# Fitting a minibinder to a LOG family protein

The surface covered here belongs to a LOG family protein from Porphyromonas gingivalis. It runs from a largely nonpolar helix face, across exposed strands, to the amino terminus and neighboring loops. An 84-residue helical minibinder lies over it.

Target sequence: MKRFVSVIGPNKTKCSEELYLFGIDLGKYLIDLHWGIVCGGKFGFMEAVCKGARLSTEYDGFSTIGIIPELEKDEANDYCDFVLPTGLSFTRNFLVINASDYVIAAGGGAGTLSEISFAWQLKKTILCFSQYGGWSEKLAGVRIDNTCSNCILDLKELQDLKKYLPE

Starting binder: DVSLEELLKAQRKFIRAFFKFLSLFGSKKITKEEFAEQFNKHPEEGRELSEALAEFAKVAGEKNPDSGGKLAESFNEQFLKNVR

Predicted complex (target, then binder):
């Protein structure tokens, strides 16, 4: 079965140039590993990851799904292969997390924090890249409470993904 | 009022049907034309996906009346109508 991972991180205004470039590398790497991407479909880190996916030789034209809070698909970044316009505003964030058993996070503010917390409540496998600040860094390696027996995973480099994403 | 739990349950059913349908292509590159052709070639999987989309659209529409119509419209426009 074709597999997808949820990817979360900051929108344009909170996405540094360094984090954007990492998003491109992450997107390419995930497609190279034969994993598709579900994201919030907007800009910043979400756009970077969708853009990076298209750089992979394994890109198949249905590699990225953008779940956007608006009603019109043209509100998405230019790199999503499939856009799901929900009109559900803040509730759309739960749909992004719910779409996969695996959630990858990098950087991020309060929106990312809430999404990581929701992923924890849903007992998702949460993989935080800890080098780009934000709540992903603060929560990497943390056990938030007794809901999950394992900690949020702390990833330092892309190759660490091979340890946790099943082949 | 539709609970978040009901919305997430309907979405999971749709997402599973969608990923199952995408798996019919194996690892091959997929165009929108080929997606539509596979829908005709695999009527049982296509029906399962269409029914799951309709249920998800209905539940989303109970949360926001505009959402159900837009979910179904967007899927049909991107995958089941003529593509470039």

All structures here are models, and computation, not measurement, decides whether a change strengthens, weakens or maintains binding. Each step makes replacements in the incumbent, the best binder so far, and is compared with it.

## 1. L4I+S74R

Q: Binder L4, in helix 1, rests on target F94. S74, in helix 4, touches target P85 and hydrogen-bonds to the target's V83 backbone. What does L4I+S74R do?

A: The variant is expected to be a much weaker binder and is dropped. I4 leaves target F94 and only grazes T91, while R74 trades the hydrogen bond for a salt bridge with target E72. Isoleucine's different branching may fit poorly, but either replacement could be responsible.

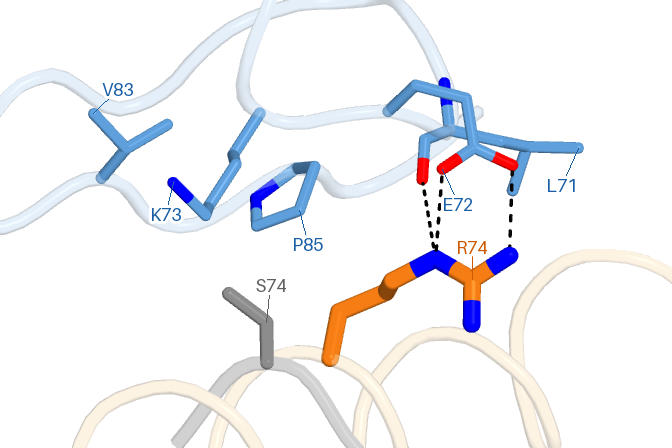
S74R near target E72, V83 and P85, with the old side chain gray, the new one orange and target residues blue. Dashes in these pictures mark polar contacts in a single prediction; only those that persist from model to model count as bonds in the text.

## 2. I15F+K63I

Q: Binder I15, in helix 1, only brushes target A99, and K63, in helix 3, scarcely reaches target L88 and T91. How does I15F+K63I fare?

A: It is a better predicted binder and becomes the incumbent. F15 settles against target I65, I67, L84 and A99, and I63 meets target L88. Both plausibly help by burying nonpolar surface that was loosely covered.

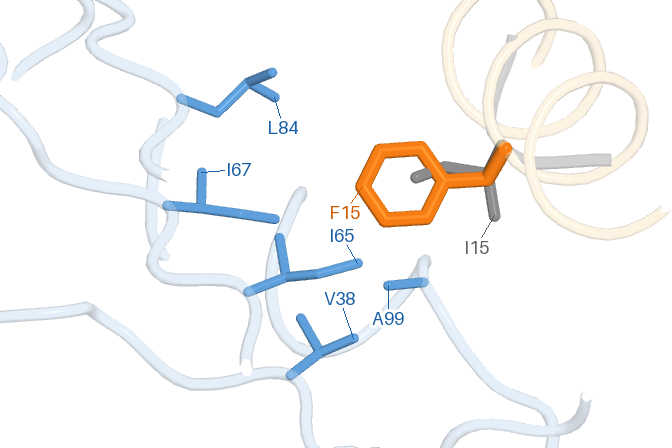
I15F with target V38, I65, I67, L84 and A99.

## 3. F19E+F79L

Q: Binder F19, in helix 1, lies against target M1, F4 and I65, and F79, in helix 4, against target F62 and F82. What follows from F19E+F79L?

A: A stronger binder is expected, and both replacements are carried forward. E19 contacts target R3 and F4 and hydrogen-bonds to the F4 backbone, while L79 retains target F82. An exposed backbone may suit a polar partner better than a ring, though the pairing leaves the credit uncertain.

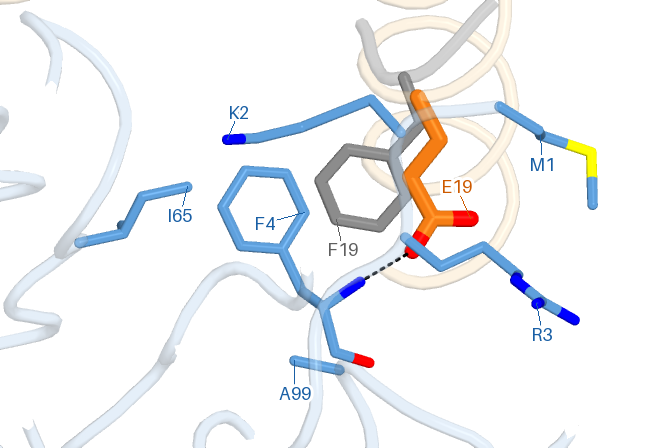
F19E with target M1, R3, F4 and I65.

## 4. S23K+S74F

Q: Binder S23, in helix 1, touches target M1 and hydrogen-bonds to the K2 backbone. S74 still meets target V83 and P85. What happens with S23K+S74F?

A: Predicted binding is about unchanged, so the incumbent stays. Both hydrogen bonds disappear, but K23 keeps target M1 and F74 spreads over target F82, V83 and L84. The added packing may offset the losses.

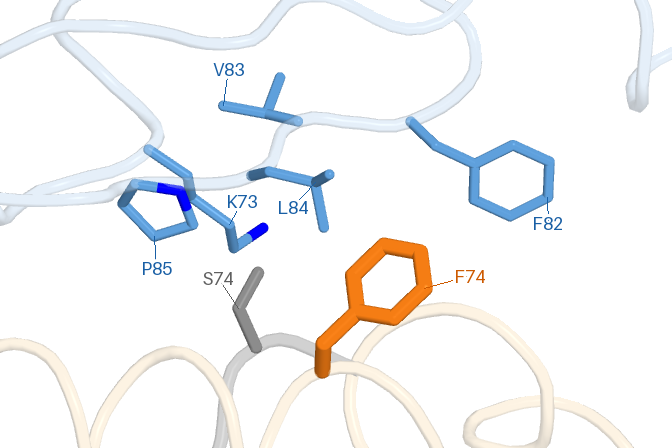
S74F with target F82, V83, L84 and P85.

## 5. L8N+R12P

Q: In helix 1, binder L8 contacts target F94, N98 and L122. R12 forms a salt bridge with target D101 and a hydrogen bond to the A99 backbone, but sits near positively charged K124. Where does L8N+R12P lead?

A: It gives a poorer predicted binder and is set aside. N8 touches target F94 and hydrogen-bonds to N98 but loses L122, and P12 gives up arginine's polar links. Proline also lacks the backbone NH that a helix uses, so distortion may compound the lost contacts.

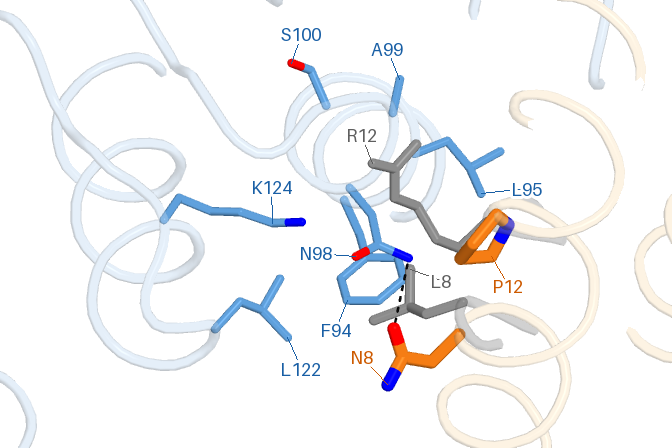
L8N+R12P with target F94, N98, A99, L122 and K124.

## 6. S67A+L79P

Q: In helix 4, binder S67 hydrogen-bonds to the backbone of target T86, and L79 leans on target F82. What is the effect of S67A+L79P?

A: The variant is expected to be a weaker binder, and the incumbent stands. A67 has no hydroxyl to supply the bond, and P79 makes no lasting contact with the target. Either loss could matter, as could proline straining the helix.

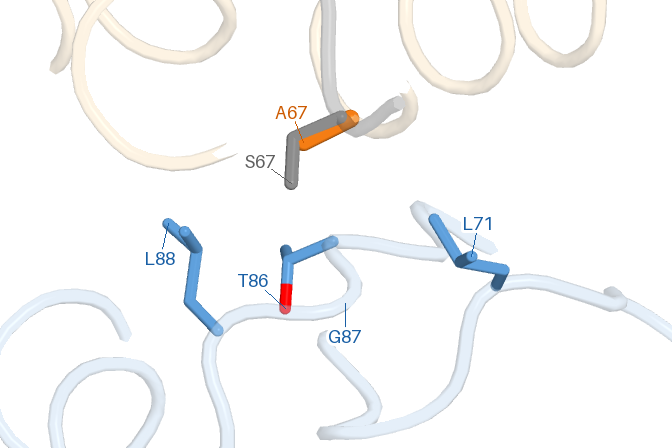
S67A with target L71, T86, G87 and L88.

## 7. Q11R+F56Y

Q: Binder Q11, in helix 1, nestles against target L95 and N98, hydrogen-bonding to both. F56, in helix 3, also touches target L95. How does Q11R+F56Y compare?

A: It is a far poorer predicted binder and is discarded. The model cannot place it reliably on the target, so no new contacts can be read. A long, positive arginine or an added hydroxyl might be hard to accommodate beside target L95, but that is conjecture.

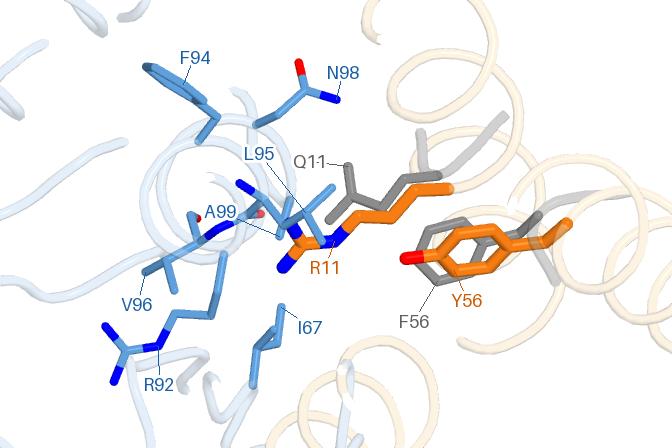
Q11R+F56Y, laid onto the earlier design's pose, with target R92, L95, N98 and A99.

## 8. E19D+K29N

Q: Binder E19 contacts target R3 and hydrogen-bonds to the F4 backbone. K29, in a loop, touches target E58 and hydrogen-bonds to the T57 backbone. What comes of E19D+K29N?

A: A weaker binder is expected, so neither replacement is kept. Both shorter side chains lose their hydrogen bonds and merely skim the target, and binder S23 loses its bond to target K2. Aspartate preserves glutamate's charge but probably lacks its reach.

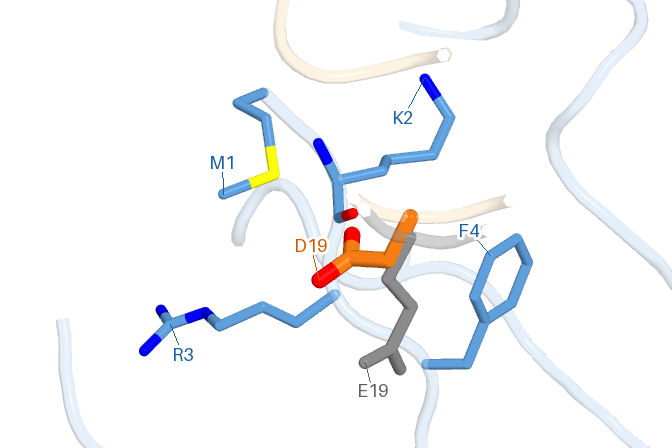
E19D with target M1, K2, R3 and F4.

## 9. R12K+S74A

Q: Binder R12 engages target A99, S100 and D101, while S74 meets target V83 and P85. What does R12K+S74A change?

A: The result is a comparable predicted binder, leaving the incumbent in place. K12 loses the salt bridge and hydrogen bond and remains near target K124, and A74 keeps only target P85. These polar links appear dispensable, perhaps because water competes for them.

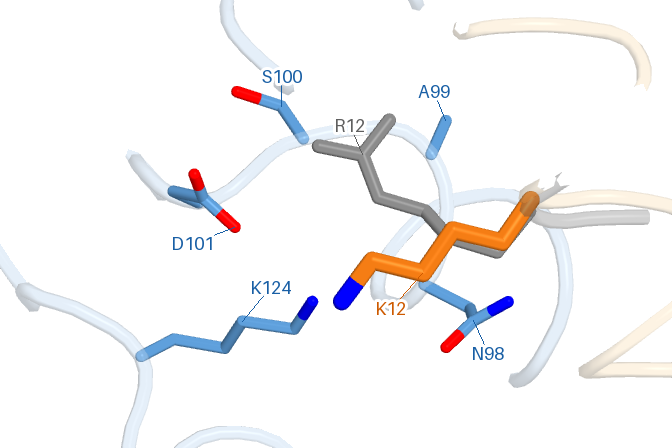
R12K with target A99, S100, D101 and K124.

## 10. Q11E+L71I

Q: Binder Q11 hydrogen-bonds to target N98 and the L95 backbone. The binder's L71, in helix 4, contacts target L84 and T86. How does Q11E+L71I turn out?

A: It is expected to be a stronger binder and takes over as the incumbent. E11 loses the backbone bond but still touches target L95, bonds to N98 and now contacts A99. I71 retains only target T86. These shifts do not clearly explain the gain or show which replacement earns it.

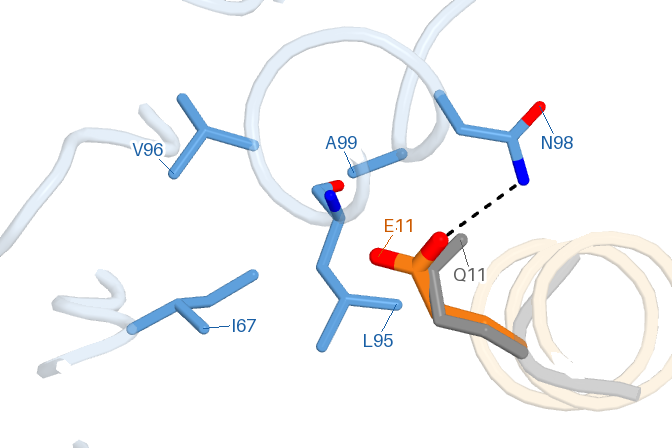
Q11E with target L95, N98 and A99.

## 11. E19D+L22K

Q: Binder E19 holds the backbone of target F4, and L22, a helical turn away, rests on target K2, F4 and F62. What results from E19D+L22K?

A: This is a poorer predicted binder and is not retained. D19 again loses the hydrogen bond. K22 keeps target F4 and F62 but loses K2, and binder S23 lets go of the target's amino terminus. Aspartate's shortness is a likely cause, though a charge beside aromatic rings may also cost something.

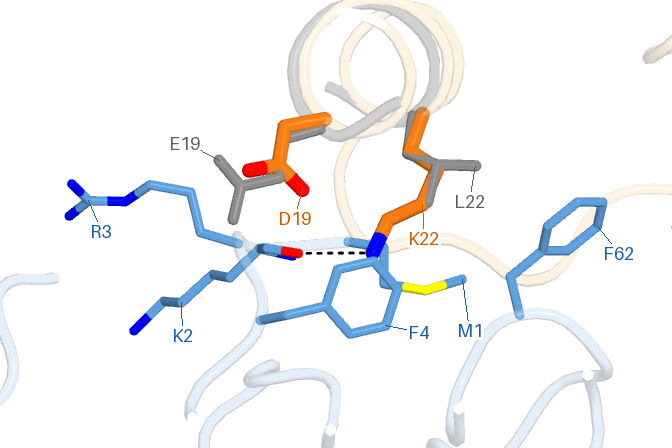
E19D+L22K with target K2, R3, F4 and F62.

## 12. I30V+D66L

Q: Binder I30, in a loop, touches target F62 and makes a backbone hydrogen bond with D60. D66, in helix 4, lies against target L71. What does I30V+D66L bring?

A: An equally strong binder is expected, roughly, and the incumbent remains. V30 and L66 reproduce the old contacts. A backbone bond can survive a side-chain change, and leucine finds no additional partner.

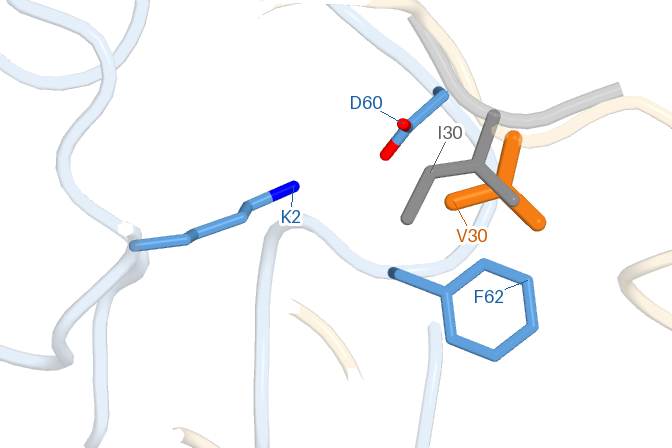
I30V with target K2, D60 and F62.

## 13. F14W+F15Y

Q: In helix 1, binder F14 just grazes target L84, while F15 sits among target V38, I65, I67, L84 and A99. How does F14W+F15Y perform?

A: The pair makes a poorer predicted binder and is dropped. W14 gains a firmer contact with target L84, but Y15 loses both I67 and L84. The nonpolar pocket may reject a hydroxyl, or the bulky tryptophan may displace its neighbor.

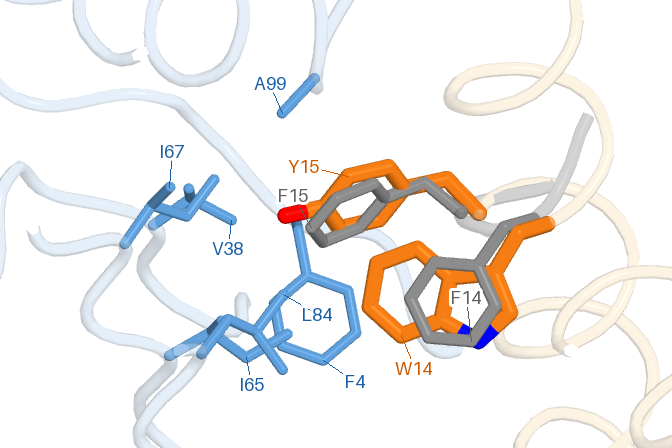
F14W+F15Y with target V38, I65, I67, L84 and A99.

## 14. L8F+F56P

Q: Binder L8 now contacts target F94, L95, N98 and F118, and F56 covers target L95 from helix 3. What happens with L8F+F56P?

A: The variant is expected to be a far weaker binder, and the incumbent holds. F8 keeps leucine's partners, but P56 has no stable target contact, and binder L4 slips off target F94. Proline disturbing helix 3 is the likelier culprit, although crowding by F8 cannot be excluded.

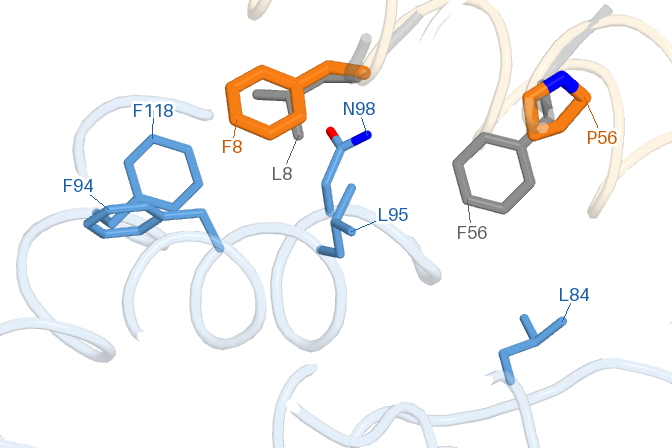
L8F+F56P with target F94, L95, N98 and F118.

## 15. F14Y+L79Q

Q: Binder F14 lightly touches target L84, and L79 lies on target F82. Where does F14Y+L79Q leave the design?

A: It becomes a poorer predicted binder, so the change is discarded. Y14 only brushes target F82, while Q79 contacts target F62 and F82. Elsewhere, binder F18 loses target F82 and I71 loses target T86. Added polarity may unsettle this aromatic patch, but the mixed contact changes leave the cause unclear.

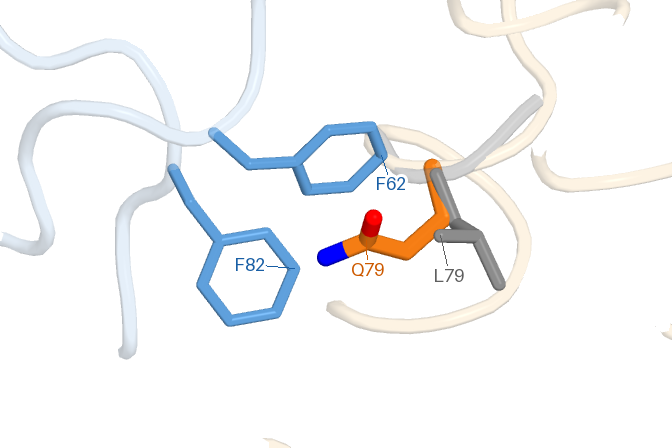
L79Q with target F62 and F82.

## 16. F15V+F75V

Q: Binder F15 occupies the pocket around target I65 and I67, and F75, in helix 4, covers target F82 and L84. What does F15V+F75V do?

A: A weaker binder is expected, and the incumbent is kept. V15 reaches only target A99, and V75 only target F82. Valine is nonpolar but probably too small to fill the space the rings leave.

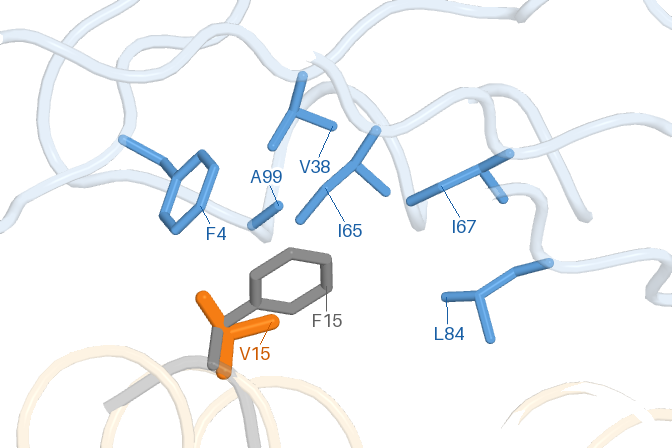
F15V with target V38, I65, I67, L84 and A99.

## 17. L8V+E19D

Q: Binder L8 spans target F94, L95, N98 and F118, while E19 bonds to the target's F4 backbone. How does L8V+E19D fare?

A: It is a poorer predicted binder and is set aside. V8 retains only target N98, and D19 once more loses its hydrogen bond, as does binder S23. Both replacements shorten a side chain, and both plausibly contribute.

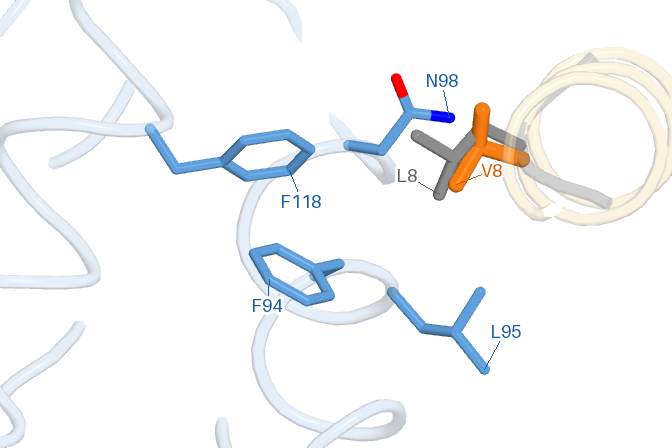
L8V with target F94, L95, N98 and F118.

## What this target wants

The best design is the incumbent from step 10, carrying Q11E+I15F+F19E+K63I+L71I+F79L. It is expected to be a much stronger binder than the start, and its interface is modelled with confidence.

Final binder: DVSLEELLKAERKFFRAFEKFLSLFGSKKITKEEFAEQFNKHPEEGRELSEALAEFAKVAGEINPDSGGKIAESFNEQLLKNVR

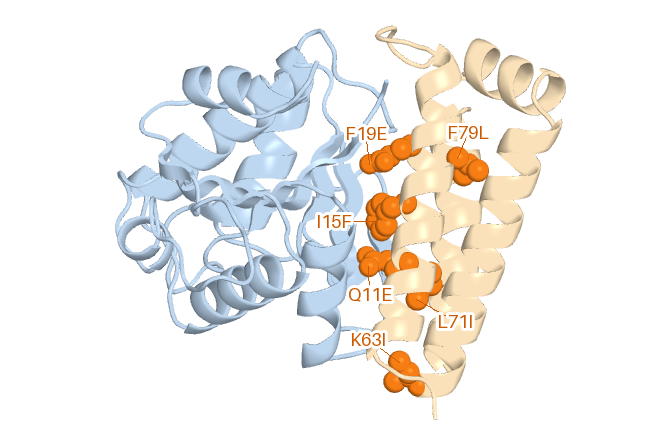
The final complex, with the target pale blue, the binder pale orange and side chains that differ from the start as orange spheres.

Because replacements come in pairs, preferences at single positions are inferences. The predictions favor well-fitted nonpolar side chains across the interface. Binder F15 fills the pocket of target V38, I65, I67, L84 and A99. Binder L4, L8 and F56 cover the target helix around F94 and L95, with I63 on nearby target L88. Binder F18, L22, F75 and L79 cover the region of target F4, F62 and F82.

Among polar contacts, the predictions favor glutamate at binder position 19, long enough to reach the target's F4 backbone, and glutamate at 11, beside target N98. Binder positions 12, 23, 30, 66 and 74 each tolerate some change, and an extra salt bridge guarantees nothing.

The predictions argue against proline within the helices, aspartate at binder position 19, smaller side chains at 8 and 15, and polar groups in nonpolar sites. The pairs L4I+S74R and Q11R+F56Y are also best avoided, although the responsible replacement in each remains unknown.